# Fitting an antibody to an acidic helix

A surface rich in aspartate and glutamate is awkward to bind. Its carboxylates are comfortable in water, and a binder that covers them has to replace the interactions they lose. The site here, on a heavy-metal-associated domain-containing protein from Actinomycetota, posed that problem along a helix where acidic and nonpolar side chains lay side by side.

Target sequence: MMKKVELVAEDISCNHCKMTIEKGISNVDGVSSVTVDIDAKSVSIDLDDDGTSVDALIAEMDELGYPAKLVQSS

Starting antibody Fv: VH: QVQLVQSGAEVKKPGASVKVSCKASGYTDDNRRLHWVRQAPGQGLEWMGYIIPIYGITSYHQNFKDRVTMTRDTSISTAYMELSRLRSDDTAVYYCARKTNKTSIGFAMNIWGQGTTVTVSS VL: DIVMSQSPSSLSASVGDRVTITCKSSQSLLYAGDTSDVLAWYQQKPGKSPKLLIYWASKRLSGVPDRFSGSGSGTDFTLTISSLQPEDFATYYCQQSLDPWTFGQGTKLEIK

This is the structural model for those sequences.
Amino acid sequence: MMKKVELVAEDISCNHCKMTIEKGISNVDGVSSVTVDIDAKSVSIDLDDDGTSVDALIAEMDELGYPAKLVQSS
Amino acid sequence: QVQLVQSGAEVKKPGASVKVSCKASGYTDDNRRLHWVRQAPGQGLEWMGYIIPIYGITSYHQNFKDRVTMTRDTSISTAYMELSRLRSDDTAVYYCARKTNKTSIGFAMNIWGQGTTVTVSS
Amino acid sequence: DIVMSQSPSSLSASVGDRVTITCKSSQSLLYAGDTSDVLAWYQQKPGKSPKLLIYWASKRLSGVPDRFSGSGSGTDFTLTISSLQPEDFATYYCQQSLDPWTFGQGTKLEIK
Repeated sequence: MMKKVELVAEDISCNHCKMTIEKGISNVDGVSSVTVDIDAKSVSIDLDDDGTSVDALIAEMDELGYPAKLVQSS
Repeated sequence: QVQLVQSGAEVKKPGASVKVSCKASGYTDDNRRLHWVRQAPGQGLEWMGYIIPIYGITSYHQNFKDRVTMTRDTSISTAYMELSRLRSDDTAVYYCARKTNKTSIGFAMNIWGQGTTVTVSS
Repeated sequence: DIVMSQSPSSLSASVGDRVTITCKSSQSLLYAGDTSDVLAWYQQKPGKSPKLLIYWASKRLSGVPDRFSGSGSGTDFTLTISSLQPEDFATYYCQQSLDPWTFGQGTKLEIK
């Protein structure tokens, strides 16, 4: 069963931001997909059930230079 | 797999500057923080600061901000740490460190350079 | 700066012993989601670079032997080595990453 996480990062502004985030987040253990919406400044992430934590995803966003906060987790 | 290879040992006089290089090999992202940590002989680890190579953004610990400059040349995957106005208590091994592209480890550093010994003596 | 206080500063032990090293932070290390502590443990042998053992206070890095475990939360953390091996004699550091980054002063583990 897949877990869905949505983050918002206000500093997302361009395609370079999108490429950086998608590449970085896709390398996190247990991430099966990641999609950035530039206009919404959002990052939608699908995780395996035993994947990483929301804190690890937020920490990775910060490491990539895009501080984020949790909008939704299911 | 990422490896960090640092420049060789340096012997300097007080008042001089030293510039240590840290070259990344293997697949790396320039958008991850590269940290500098030093260790004086027989002492613990001391964080100096970081650079984000793609942006050139730096953050220095207050103890070093007046004397340290961290730079990079992304065309050769190399970061630099320069420490000026050296004094004898700057004698230490200087490490660069980062995390691998695997990101579940948070801010921990699992890739370290081999260290560069800097000796400051008159 | 968040102060990281390790105890003990040094310790003598024999192969096969259980060893406990503690680390106390001057403020909580809980991160944004309130489920994880930004606390890492490193091992360092003389003349070598530090080696990451534990991240998020309790997660063991792949390839680190099962005898190493981390526990604790908030301000009080523990590294336990359940049965010392000859290769475990080293100095151990805790580290927090909330900003600025600080390390504990280290705990030197020596052969008895």

All structures and changes in binding were predicted by computation, and none was confirmed by measurement. Residues are numbered sequentially along each chain.

At the start, heavy-chain R32, R33 and K99 formed salt bridges with target E60 or D62, while light-chain CDR-L1 gathered around target D55. Each design was made from the best one so far, called the parent sequence.

## 1. Heavy-chain position 52

Substituting I to R at heavy-chain position 52 boosted predicted binding. The isoleucine, in CDR-H2, had made no steady contact. Arginine formed a salt bridge with target D62 and hydrogen bonds to the backbone of target D62 and E63. Its length and positively charged tip probably let it reach this acidic end of the helix. This design became the parent sequence.

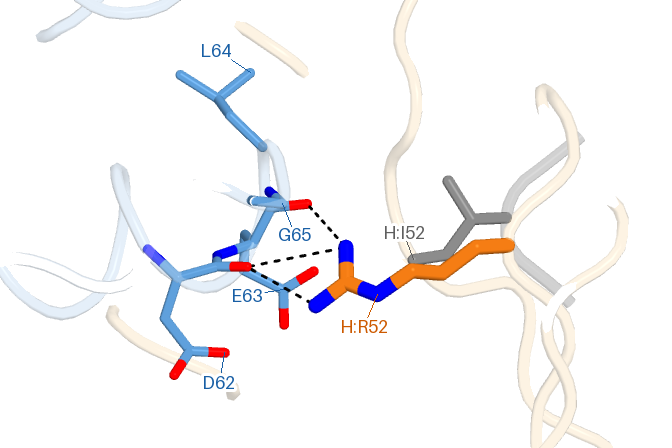
I to R at heavy-chain position 52, with the old side chain in gray, the new one in orange, and target D62, E63, L64 and G65 in blue. Each close-up shows one of several predicted models, with close polar atoms joined by dashes; some don't hold up in repeat predictions, and the text doesn't count them.

## 2. Heavy-chain position 104

Given S to P at heavy-chain position 104, predicted binding dropped sharply. The serine, in CDR-H3, had only grazed target V28, T52 and A56, and the variant could not be placed reliably on the target. Such light contacts hardly explain the loss, though proline may have restricted the loop's backbone. Serine stayed.

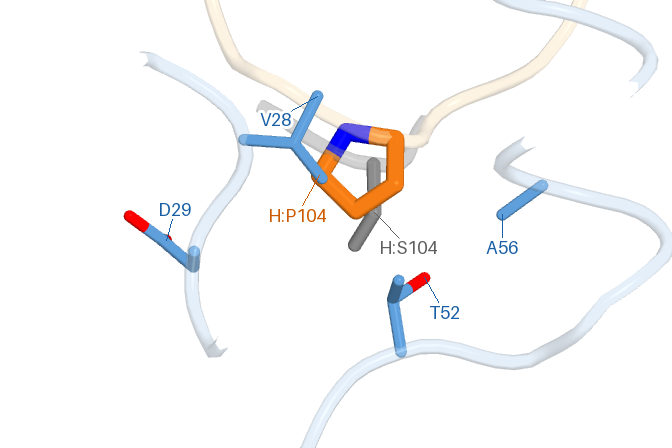
S to P at heavy-chain position 104, overlaid on the parent's pose near target V28, T52 and A56.

## 3. Light-chain positions 31 and 33

Against the parent sequence, a design with Y to G at light-chain position 31 and G to D at position 33 ranked far lower for predicted binding. In CDR-L1, Y31 had rested against target D55, I58 and A59, and the backbone of G33 had hydrogen-bonded to target D55. No dependable pose emerged. Removing the ring or placing an acid near another acid could each have hurt, and neither substitution was kept.

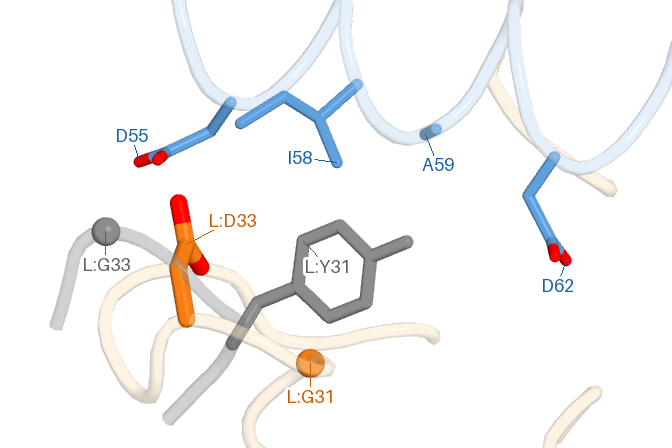
Light-chain Y to G at position 31 and G to D at position 33, beside target D55, I58 and A59.

## 4. Heavy-chain positions 33 and 52

With R to S at heavy-chain position 33 and R to Q at position 52, the modelled association deteriorated badly. R33, in CDR-H1, had paired with target D62 and E63, and R52 with target D62. The variant's placement was uncertain, but neutral replacements would have left those acids without their positive partners. Both arginines stayed.

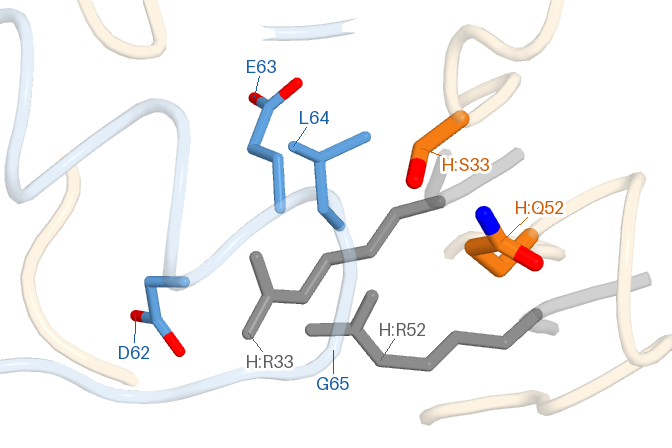
Heavy-chain R to S at position 33 and R to Q at position 52, beside target D62 and E63.

## 5. Light-chain position 31

Substituting Y to W at light-chain position 31 greatly reduced predicted binding. Tyrosine had lain across target D55, I58 and A59, whereas tryptophan yielded no trustworthy pose. An aromatic ring alone was apparently not enough, perhaps because the bulkier indole fitted the space poorly. The parent sequence stood.

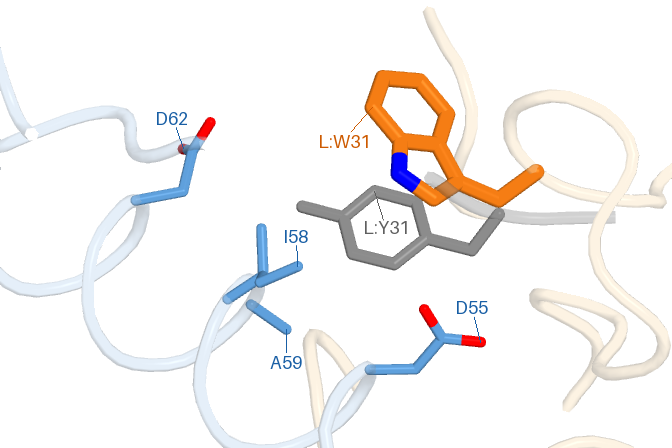
Y to W at light-chain position 31, overlaid on the parent's pose near target D55, I58 and A59.

## 6. Heavy-chain positions 55 and 102, light-chain position 36

Given Y to G at heavy-chain position 55, K to R at heavy-chain position 102 and S to A at light-chain position 36, predicted binding fell steeply. The tyrosine had brushed target H16, the lysine had leaned on target N27, and the serine had hydrogen-bonded to target D55. Alanine lacks serine's hydroxyl, but without a reliable pose or separate tests, no single substitution could be blamed. All were dropped.

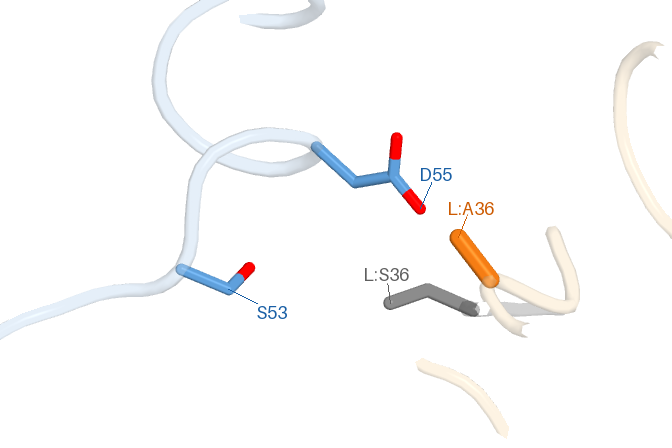
S to A at light-chain position 36, overlaid on the parent's pose near target S53 and D55.

## 7. Light-chain positions 31 and 32

A design with Y to L at light-chain position 31 and A to P at position 32 ranked far below the parent sequence for predicted binding. The tyrosine had covered target D55, I58 and A59, with the alanine also against I58. The new contacts could not be established. Leucine may have covered too little of the helix, or proline may have bent CDR-L1. Neither was carried forward.

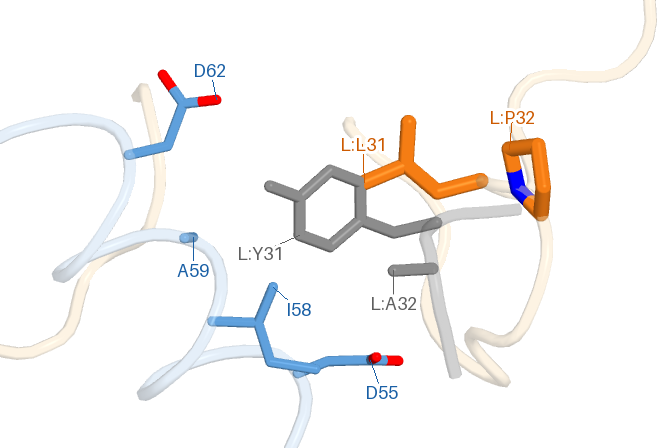
Light-chain Y to L at position 31 and A to P at position 32, overlaid on the parent's pose near target D55, I58 and A59.

## 8. Light-chain position 35

With T to Y at light-chain position 35, the modelled association weakened. Threonine had hydrogen-bonded to target D55, which tyrosine only skimmed. Neighbouring light-chain D34 now pressed against that same aspartate, bringing like charges together. The lost bond and added repulsion probably both mattered, and the parent sequence was retained.

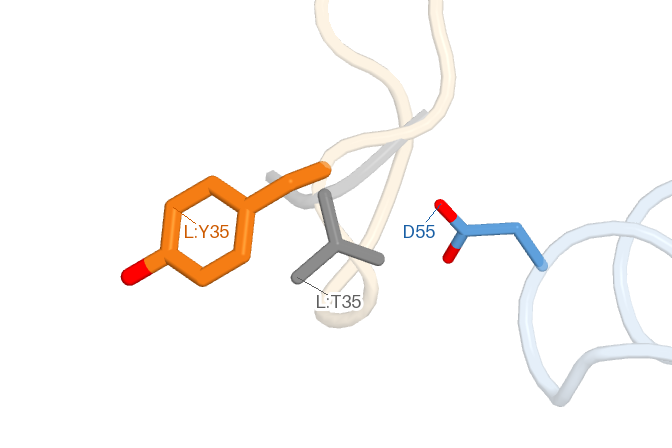
T to Y at light-chain position 35, beside target D55.

## 9. Heavy-chain positions 52, 99 and 106

Combining heavy-chain R to H at position 52, K to R at position 99 and G to R at position 106 cut predicted binding severely. R52 and K99 had formed salt bridges with target D62 and E60 respectively, while G106 had sat just within reach of target A59 and E63. No convincing pose was found. Histidine is shorter than arginine and mostly neutral, and the new arginines may have crowded CDR-H3. The design was set aside.

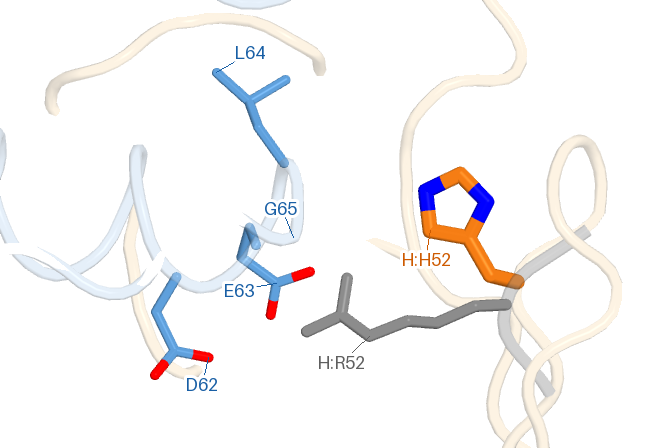
R to H at heavy-chain position 52, overlaid on the parent's pose near target D62 and E63.

## 10. Heavy-chain position 31, light-chain position 34

Given N to D at heavy-chain position 31 and D to G at light-chain position 34, predicted binding rose. The contacts explained little: the heavy-chain residue kept a faint touch on target E63 and lost one on L64, while the light-chain residue still only grazed target D55. Removing a negative charge near D55 plausibly helped, although neither substitution was tested alone. This design became the parent sequence.

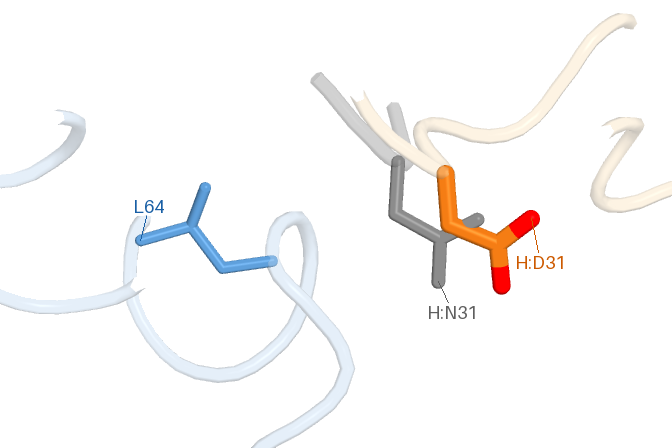
N to D at heavy-chain position 31, beside target L64.

## 11. Heavy-chain positions 29 and 104, light-chain position 35

A design with D to E at heavy-chain position 29, S to L at heavy-chain position 104 and T to Y at light-chain position 35 ranked above the parent sequence for predicted binding. Heavy-chain position 29 made no steady contact either way. Where serine had merely brushed target A56, leucine nestled against target V28, A56, L57 and E60, a largely nonpolar patch suited to it.

The tyrosine gave up threonine's side-chain hydrogen bond to target D55, kept the backbone one, and lay against target V54 and D55. Unlike in design 8, it had no aspartate before it at position 34, which may have made it easier to accommodate.

Elsewhere, hydrogen bonds appeared from heavy-chain R32 to target G24, heavy-chain K102 to target D29, and light-chain G34 to target D55. Light-chain A32 lost its packing against target I58, and light-chain S36 its side-chain bond to D55. Credit could not be divided among the substitutions, and all entered the parent sequence.

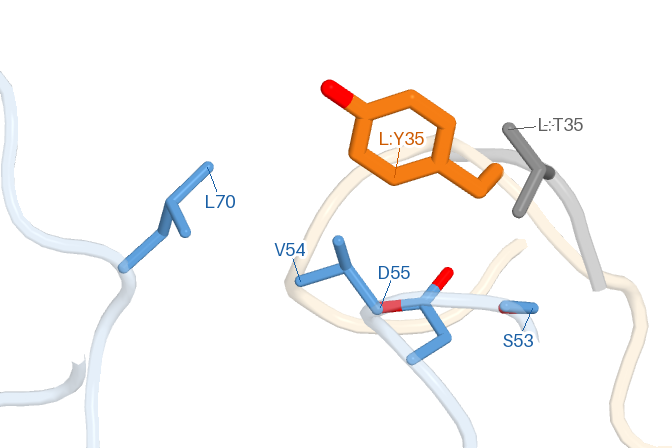
T to Y at light-chain position 35, beside target S53, V54, D55 and L70.

## 12. Heavy-chain position 32, light-chain position 31

With R to F at heavy-chain position 32 and Y to L at light-chain position 31, the modelled association deteriorated sharply. Phenylalanine still rested on target E63 and L64, but could not reproduce arginine's salt bridge to E60 or hydrogen bond to the G24 backbone. Leucine held on to target D55 but lost I58 and A59, and light-chain Y35 slipped off target V54. Either substitution could have been costly, and neither was kept.

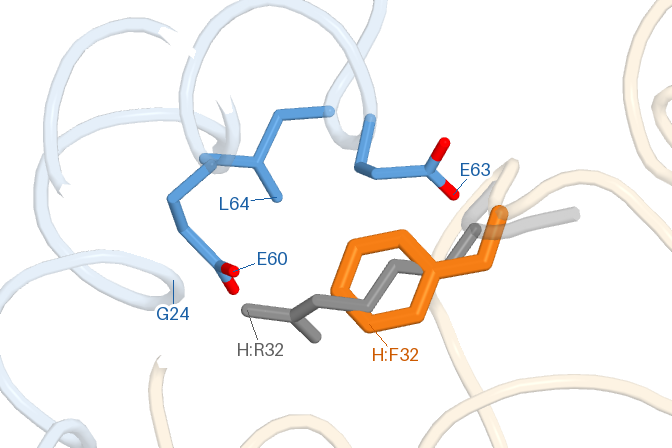
R to F at heavy-chain position 32, beside target G24, E60, E63 and L64.

## 13. Heavy-chain positions 32 and 52, light-chain position 36

Together, R to S at heavy-chain position 32, R to Y at heavy-chain position 52 and S to T at light-chain position 36 greatly reduced predicted binding. The arginines' salt bridges to target E60 and D62 disappeared, although tyrosine still bonded to the D62 backbone. Threonine kept the backbone bond to target D55 but lost serine's bond to target S53. New heavy-chain contacts with target E63 and L64 apparently could not compensate, so the parent sequence stood.

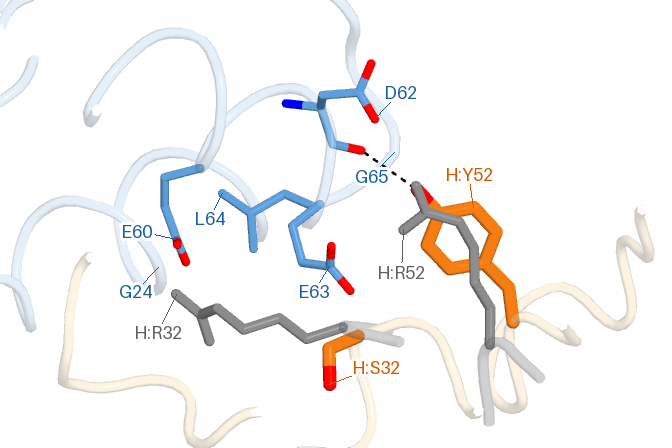
Heavy-chain R to S at position 32 and R to Y at position 52, beside target G24, E60, D62 and E63.

## 14. Lysine at heavy-chain position 33

Given R to K at heavy-chain position 33, predicted binding dropped steeply. Lysine kept the salt bridge to target D62 but lost the salt bridge and backbone hydrogen bond to E63. Heavy-chain R32 also lost its bond to target G24, and heavy-chain R52 its bridge to D62. Charge alone seemed insufficient, probably because arginine's broad guanidinium group can span neighbouring acids. Arginine stayed.

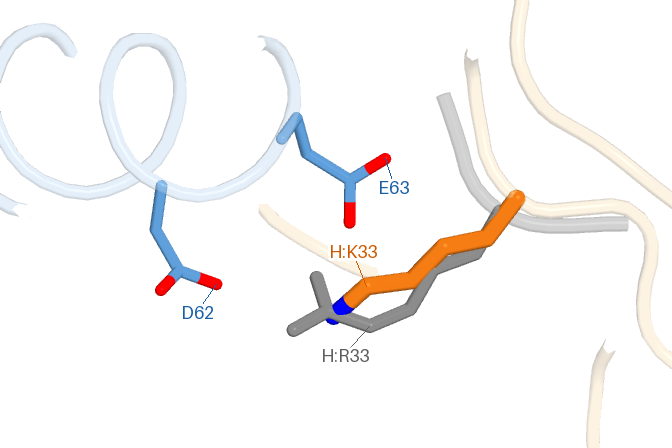
R to K at heavy-chain position 33, beside target D62 and E63.

## 15. Asparagine at heavy-chain position 33

Compared with the parent sequence, R to N at heavy-chain position 33 ranked far lower for predicted binding. Short, neutral asparagine lost the salt bridges and scarcely reached target E63. Heavy-chain R32 and R52 lost hydrogen bonds too, suggesting that R33 supported a wider network. The substitution was dropped.

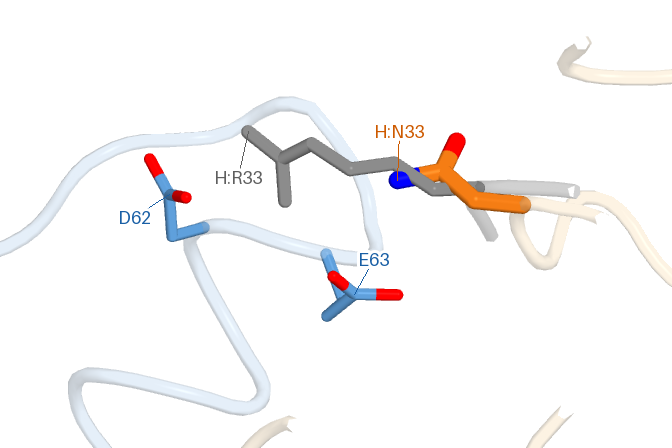
R to N at heavy-chain position 33, beside target D62 and E63.

## The resulting antibody

Design 11 was the best overall, ranking far above the start for predicted binding. It carried the substitutions from designs 1, 10 and 11.

Final sequence: VH: QVQLVQSGAEVKKPGASVKVSCKASGYTEDDRRLHWVRQAPGQGLEWMGYIRPIYGITSYHQNFKDRVTMTRDTSISTAYMELSRLRSDDTAVYYCARKTNKTLIGFAMNIWGQGTTVTVSS VL: DIVMSQSPSSLSASVGDRVTITCKSSQSLLYAGGYSDVLAWYQQKPGKSPKLLIYWASKRLSGVPDRFSGSGSGTDFTLTISSLQPEDFATYYCQQSLDPWTFGQGTKLEIK

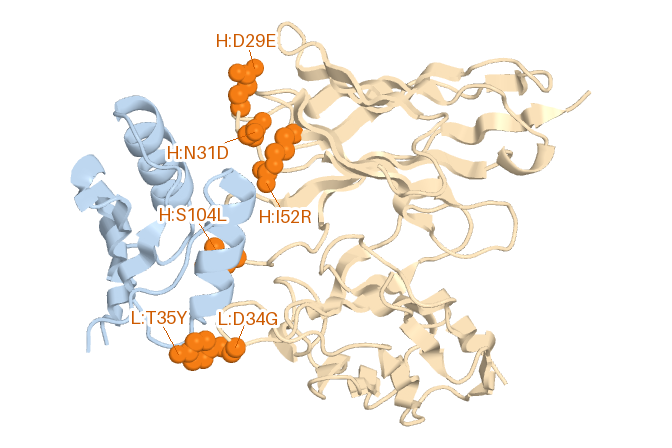
The final complex, with the target in pale blue, the binder in pale orange, and side chains that differ from the start as orange spheres.

## What this target wants from a binder

The predictions favored arginines at heavy-chain positions 32, 33 and 52, alongside heavy-chain K99, facing target E60, D62 and E63. The evidence was cleanest at positions 52 and 33, and at 33 even lysine fell far short.

Along the helix, they favored tyrosine at light-chain position 31 over target I58 and A59. The best design also placed leucine at heavy-chain position 104 against target V28 and L57, though its contribution was never isolated. Heavy-chain F107 and light-chain W56 added aromatic packing but were never varied. Around target D55, the favored CDR-L1 offered backbone hydrogen bonds from uncharged residues at light-chain positions 33 to 36, with tyrosine at 35 faring well only in a design that had glycine at 34.

The predictions disfavored designs that replaced the arginines, resized light-chain Y31, put acids beside target D55, or introduced proline at heavy-chain position 104 or light-chain position 32.